Antibody variants against a Bacillus DUF1798 family protein

The target, a DUF1798 family protein from Bacillus: MDEQSNLWILTSELLKLVQQADEVYETVRSTGKEMDFYTEVKPFADKMKSLSDEWEAEAKKWLMSQKPKYIHKQQITATLENLQIIAVQAFFPKTSYSRFKQTVHSVEYVLNEVKRNVHDGESPKNVINDNES

The starting antibody Fv, numbered sequentially along each chain: VH: QVQLQQSGPRLVRPSQTLSLTCAISGDSIDAQLLAWSWIRQSPSRGLEWLGRTFFLDGQSNDYAVSVKSRITVNPDTSRNQFTLQLNSVTPEDTALYYCARSDILTLPFEIWGQGTLVTVSS VL: QSALTQPASVSGSPGQSITISCTGTSSDTNGLQVVSWYQQHPDKAPKVLLYEVNKRASGVSSRFSGSKSGNTASLTISGLQAEDQADYHCSSYDKTNLLVFGGGTKLTVL

Every structure and binding effect described here is a computed prediction, and nothing has been measured.

What happens when the starting design takes phenylalanine in place of heavy Leu56 and threonine in place of heavy Asp57?

Prediction: It becomes a far poorer predicted binder, so the starting design remains the current lead. Heavy Leu56 rests against target Val88, Gln89 and Phe92, while heavy Asp57 forms a salt bridge with target Arg99. The variant cannot be placed reliably on the target, and this step does not separate the two changes.

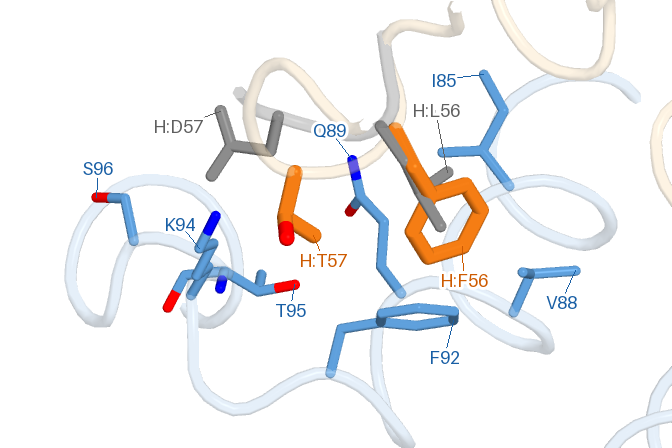
Heavy Phe56 and Thr57 are laid onto the starting pose near target Val88, Gln89, Phe92 and Thr95, with old side chains gray, new ones orange and target residues blue. These views use one predicted model apiece and draw its polar contacts as dashes; the discussion ignores those that don't recur across predictions.

What about serine in place of heavy Asp57?

Prediction: The variant underperforms the current lead in silico and is set aside. Aspartate touches target Thr95, hydrogen bonds to the Ser96 backbone and pairs with Arg99. Serine instead touches target Lys94 and hydrogen bonds to Thr95. A neutral hydroxyl probably cannot make up for the lost charge pair.

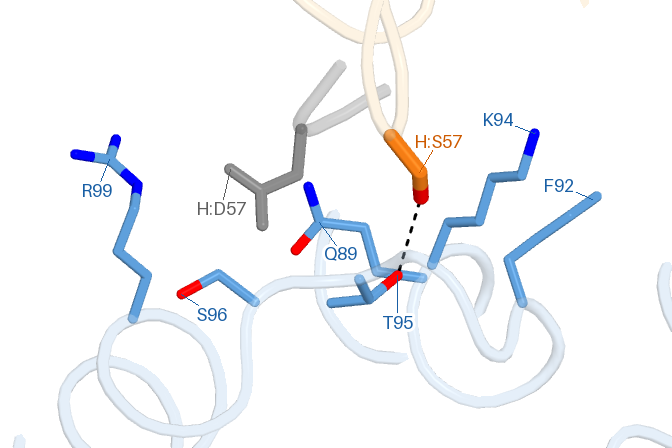
Serine replaces heavy Asp57 near target Lys94, Thr95, Ser96 and Arg99.

How does lysine in place of heavy Leu56 fare?

Prediction: This is a far poorer predicted binder, and the lead stands. No dependable pose emerges, but leucine lies against the nonpolar target residues Val88 and Phe92, where burying a charge would likely be costly.

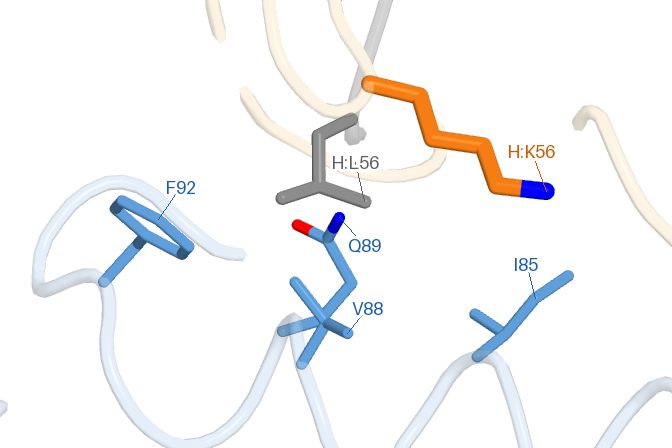
Lysine replaces heavy Leu56 near target Val88, Gln89 and Phe92.

What follows from phenylalanine in place of heavy Leu33 with proline in place of heavy Leu56?

Prediction: The pair underperforms by a wide margin in silico and is dropped. Heavy Leu33 covers target Gln84, Ile85 and Val88, on the same helix that heavy Leu56 meets. A ring might crowd that surface and proline might distort its own loop, but without a trustworthy pose neither can be singled out.

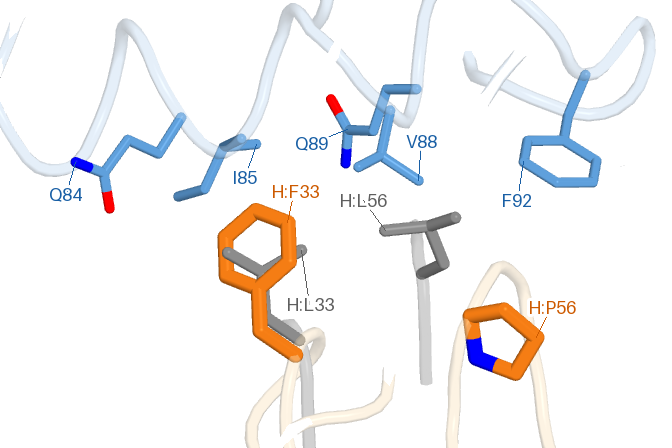
Phenylalanine and proline replace heavy Leu33 and Leu56 near target Ile85, Val88 and Phe92.

What does leucine in place of light Val34 do?

Prediction: It gives a far better predicted binder, which becomes the current lead. Valine reaches only target Lys42, whereas leucine also meets Tyr38. Heavy Arg52 and the backbone of heavy Ile104 gain hydrogen bonds to that tyrosine, and heavy Leu105 settles against target Lys42. The longer nonpolar side chain plausibly fills space that valine leaves open.

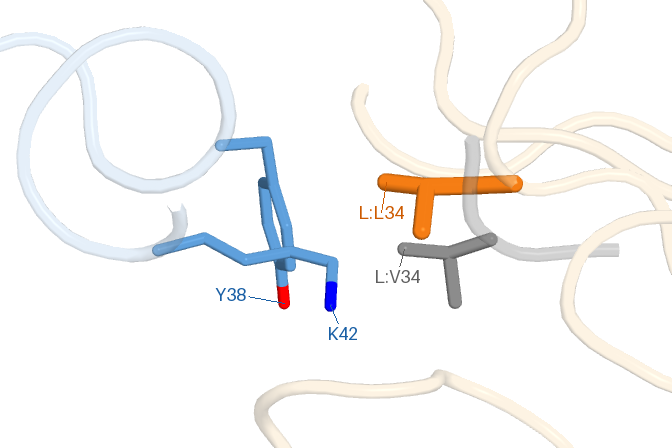
Leucine replaces light Val34 beside target Tyr38 and Lys42.

And proline in place of light Tyr93, together with glutamate in place of light Leu98?

Prediction: The result is a poorer predicted binder, and neither change is kept. Proline still touches target Tyr38 but lacks tyrosine's hydrogen bond to target Asp36. Glutamate loses leucine's contact with target Tyr38 and finds no lasting partner. The heavy chain's new hydrogen bonds to that tyrosine also vanish, suggesting a wider disturbance around this target loop.

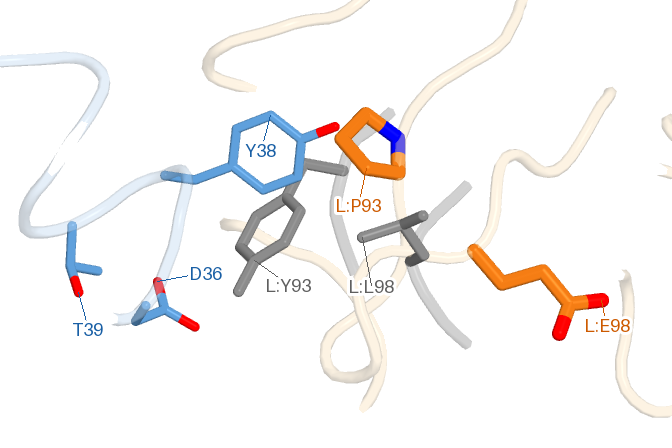
Proline and glutamate replace light Tyr93 and Leu98 near target Asp36 and Tyr38.

What is the effect of tryptophan in place of light Leu98?

Prediction: This variant outperforms the current lead in silico and takes its place. Leucine touches target Tyr38, while tryptophan lies against Phe37. Light Gln33 now meets target Tyr38 and light Tyr93 meets target Phe37, although heavy Arg52 and Ile104 lose their hydrogen bonds to target Tyr38. An aromatic ring here may help mainly by arranging its neighbors.

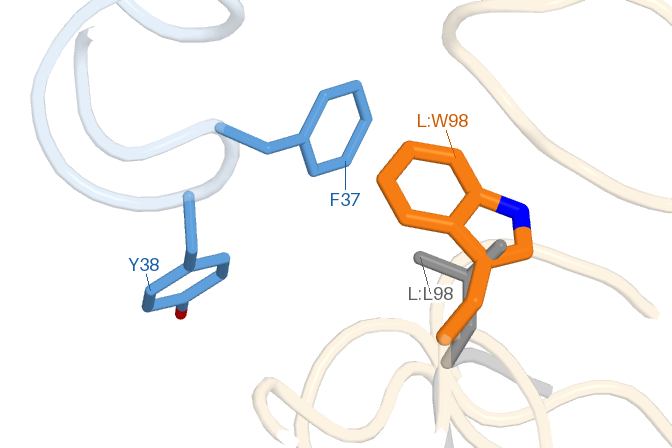
Tryptophan replaces light Leu98 beside target Phe37 and Tyr38.

How do aspartate in place of heavy Ser60 and glycine in place of light Leu34 work together?

Prediction: They underperform in silico, leaving the lead unchanged. Aspartate forms a salt bridge with target Lys94, which serine only grazes. Glycine makes a backbone hydrogen bond to target Tyr38 but gives up leucine's packing against Phe37, Tyr38 and Lys42. That loss may outweigh the new charge pair, though neither change is tested alone.

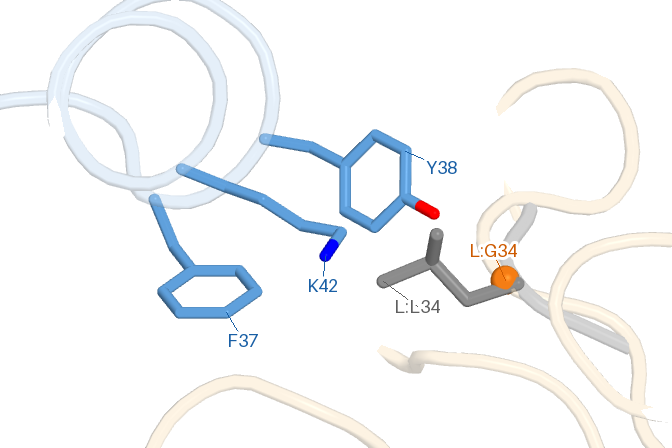
Glycine replaces light Leu34 near target Phe37, Tyr38 and Lys42.

What about asparagine in place of heavy Ser60?

Prediction: Computed binding is about the same, so the current lead stays. Asparagine trades serine's faint touch on target Lys94 for contact with Phe92, and the heavy Leu56 backbone gains a hydrogen bond to target Thr95. These additions bring no evident advantage.

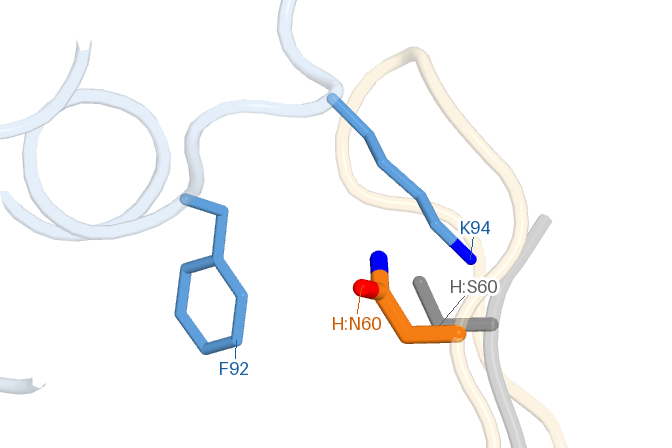
Asparagine replaces heavy Ser60 near target Phe92 and Lys94.

What if tryptophan in place of heavy Gln59 accompanies asparagine in place of heavy Ser60?

Prediction: The combination is a better predicted binder, and both changes enter the lead. Old and new residues alike only brush target Lys94, with asparagine also skimming Phe92, so direct contacts explain little. Nearby, the heavy Leu56 backbone hydrogen bonds to target Thr95, while heavy Asp57 gains a hydrogen bond to target Gln89 and now holds Ser96 backbone to backbone. Since asparagine alone makes little difference, tryptophan or the pairing may be reshaping the loop.

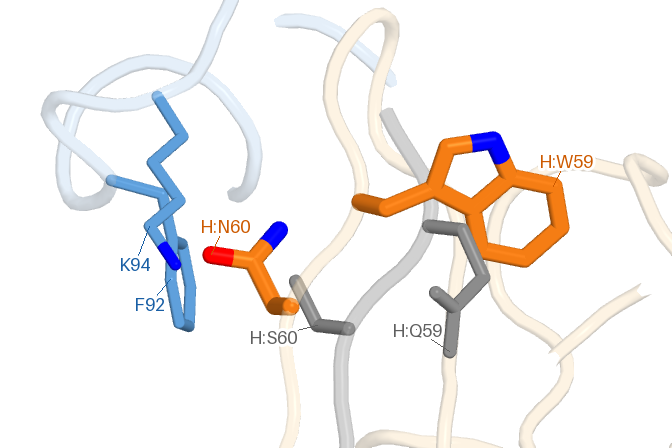
Tryptophan and asparagine replace heavy Gln59 and Ser60 near target Phe92 and Lys94.

How does phenylalanine in place of heavy Leu56 fare on its own?

Prediction: In silico it underperforms severely, and it is not kept. The ring still meets target Val88, Gln89 and Phe92, but the backbone hydrogen bond to Thr95 disappears. Heavy Leu33 also leaves target Ile85, and heavy Asp57 loses its bond to target Gln89. The site seems to fit a branched side chain more comfortably than a broad ring.

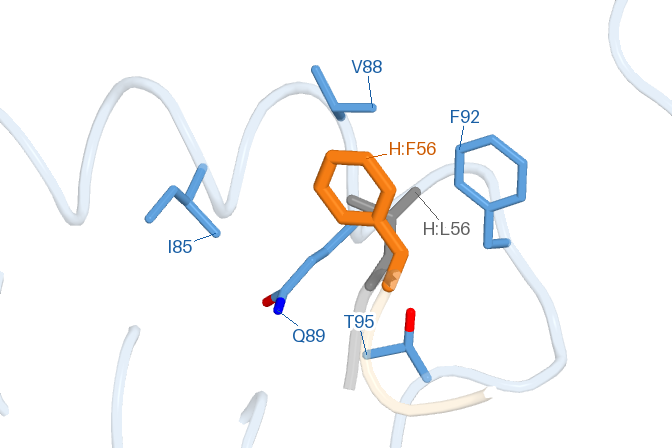
Phenylalanine replaces heavy Leu56 among target Val88, Gln89, Phe92 and Thr95.

What comes of glutamate in place of heavy Phe55 with isoleucine in place of heavy Leu107?

Prediction: This step yields a poorer predicted binder, and the lead holds. Phenylalanine only grazes target Arg99, and glutamate forms no stable contact despite its complementary charge. Isoleucine, which branches closer to the backbone, retains little of leucine's contact with target Phe37. Either change could be responsible.

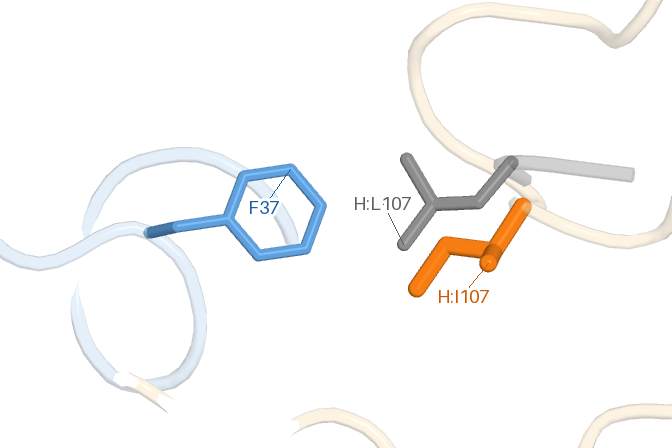
Isoleucine replaces heavy Leu107 beside target Phe37.

What does tyrosine in place of light Trp98 do?

Prediction: The two designs are roughly level in silico, and tryptophan stays. Tyrosine makes no persistent contact with the target, so tryptophan's own packing against target Phe37 appears dispensable. This fits an indirect, supporting role for an aromatic residue here.

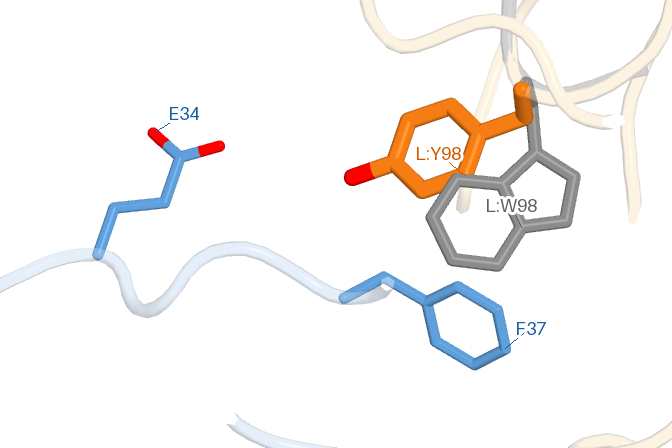
Tyrosine replaces light Trp98 near target Glu34 and Phe37.

How about methionine in place of heavy Asp57, along with leucine in place of light Tyr93?

Prediction: A far poorer predicted binder results, and both changes are dropped. Methionine lies against target Gln89, Thr95 and Arg99 without aspartate's salt bridge or hydrogen bonds. Leucine keeps tyrosine's contacts with target Phe37 and Tyr38, but light Lys95 loses its salt bridge to target Asp36. The missing polar links are a plausible cause, though each change's share is unknown.

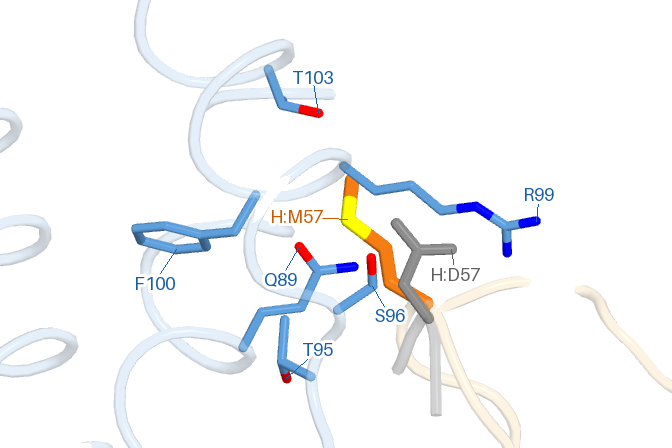
Methionine replaces heavy Asp57 near target Gln89, Thr95, Ser96 and Arg99.

What happens with tyrosine in place of heavy Leu56?

Prediction: It greatly underperforms the current lead in silico and is discarded. Tyrosine keeps the contacts with target Val88, Gln89 and Phe92 and hydrogen bonds to the Ile85 backbone, but the bond to Thr95 is gone. Heavy Gln32 and Leu33 lose touch with target Ile85, and the latter with Val88 too. As with phenylalanine, the ring probably pries its neighbors off the helix.

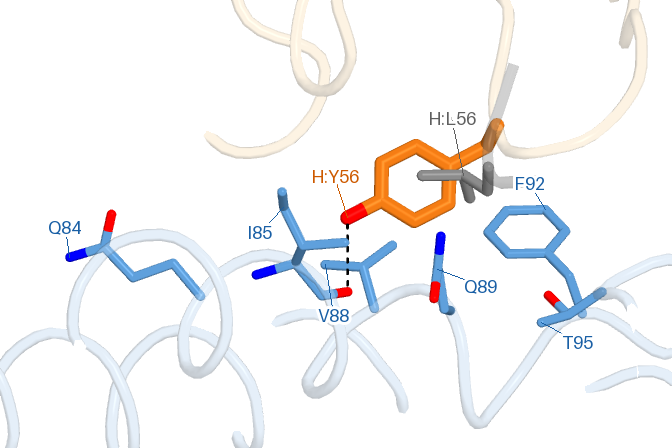
Tyrosine replaces heavy Leu56 among target Ile85, Val88, Gln89 and Phe92.

And glutamate in place of heavy Phe55, paired with histidine in place of light Lys95?

Prediction: This variant is a poorer predicted binder, so the lead is unchanged. Glutamate again finds no partner where phenylalanine brushes target Arg99. Histidine, usually uncharged, offers target Asp36 a hydrogen bond where lysine makes a salt bridge. That may matter, but both designs carrying heavy Glu55 also lose hydrogen bonds to target Gln89 and Thr95, so the cause stays open.

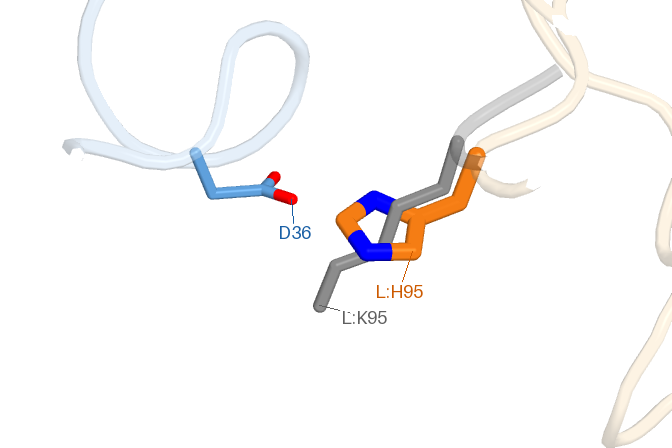
Histidine replaces light Lys95 beside target Asp36.

What is the effect of tyrosine in place of heavy Phe54?

Prediction: The change underperforms in silico and is not carried forward. Both rings rest against target Phe92, and the added hydroxyl gains no bond to the target. Heavy Gln32 and Asp57 lose their hydrogen bonds to target Gln89, which suggests that accommodating the hydroxyl shifts the surrounding loops.

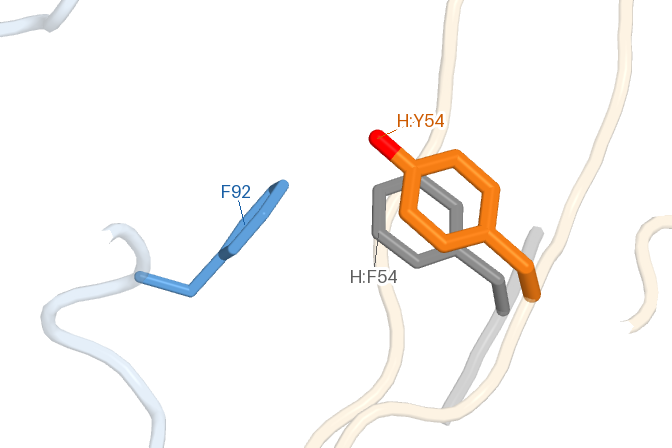
Tyrosine replaces heavy Phe54 beside target Phe92.

The best design overall carries heavy Trp59 and Asn60 with light Leu34 and Trp98. It is a far better predicted binder than the starting design, and its interface is modelled with confidence.

Its sequence: VH: QVQLQQSGPRLVRPSQTLSLTCAISGDSIDAQLLAWSWIRQSPSRGLEWLGRTFFLDGWNNDYAVSVKSRITVNPDTSRNQFTLQLNSVTPEDTALYYCARSDILTLPFEIWGQGTLVTVSS VL: QSALTQPASVSGSPGQSITISCTGTSSDTNGLQLVSWYQQHPDKAPKVLLYEVNKRASGVSSRFSGSKSGNTASLTISGLQAEDQADYHCSSYDKTNWLVFGGGTKLTVL

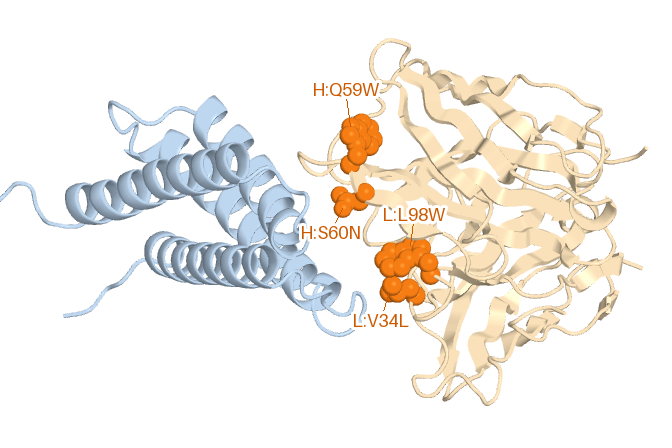
The whole final complex shows the target in pale blue, the binder in pale orange and the side chains that differ from the start as orange spheres.

What does this target want from a binder?

Around target Phe37, Tyr38 and Lys42, the predictions favor nonpolar cover. Leucine at light 34 is the clearest gain, joining light Tyr93 and heavy Leu105 and Leu107 on this patch, while light 98 does about as well with tyrosine as with tryptophan. Across target Ile85, Val88 and Phe92, they favor the close fit of heavy Leu33, Phe54 and especially Leu56. They also favor keeping heavy Asp57 opposite target Arg99 and, less certainly, light Lys95 opposite target Asp36. Heavy Trp59 and Asn60 are favored together, though they scarcely touch the target.

The predictions argue against an aromatic ring or lysine at heavy 56, an uncharged residue at heavy 57 and an added hydroxyl at heavy 54. Glycine at light 34, proline or leucine at light 93, and glutamate at heavy 55 or light 98 also look unfavorable, although each appears only alongside another change.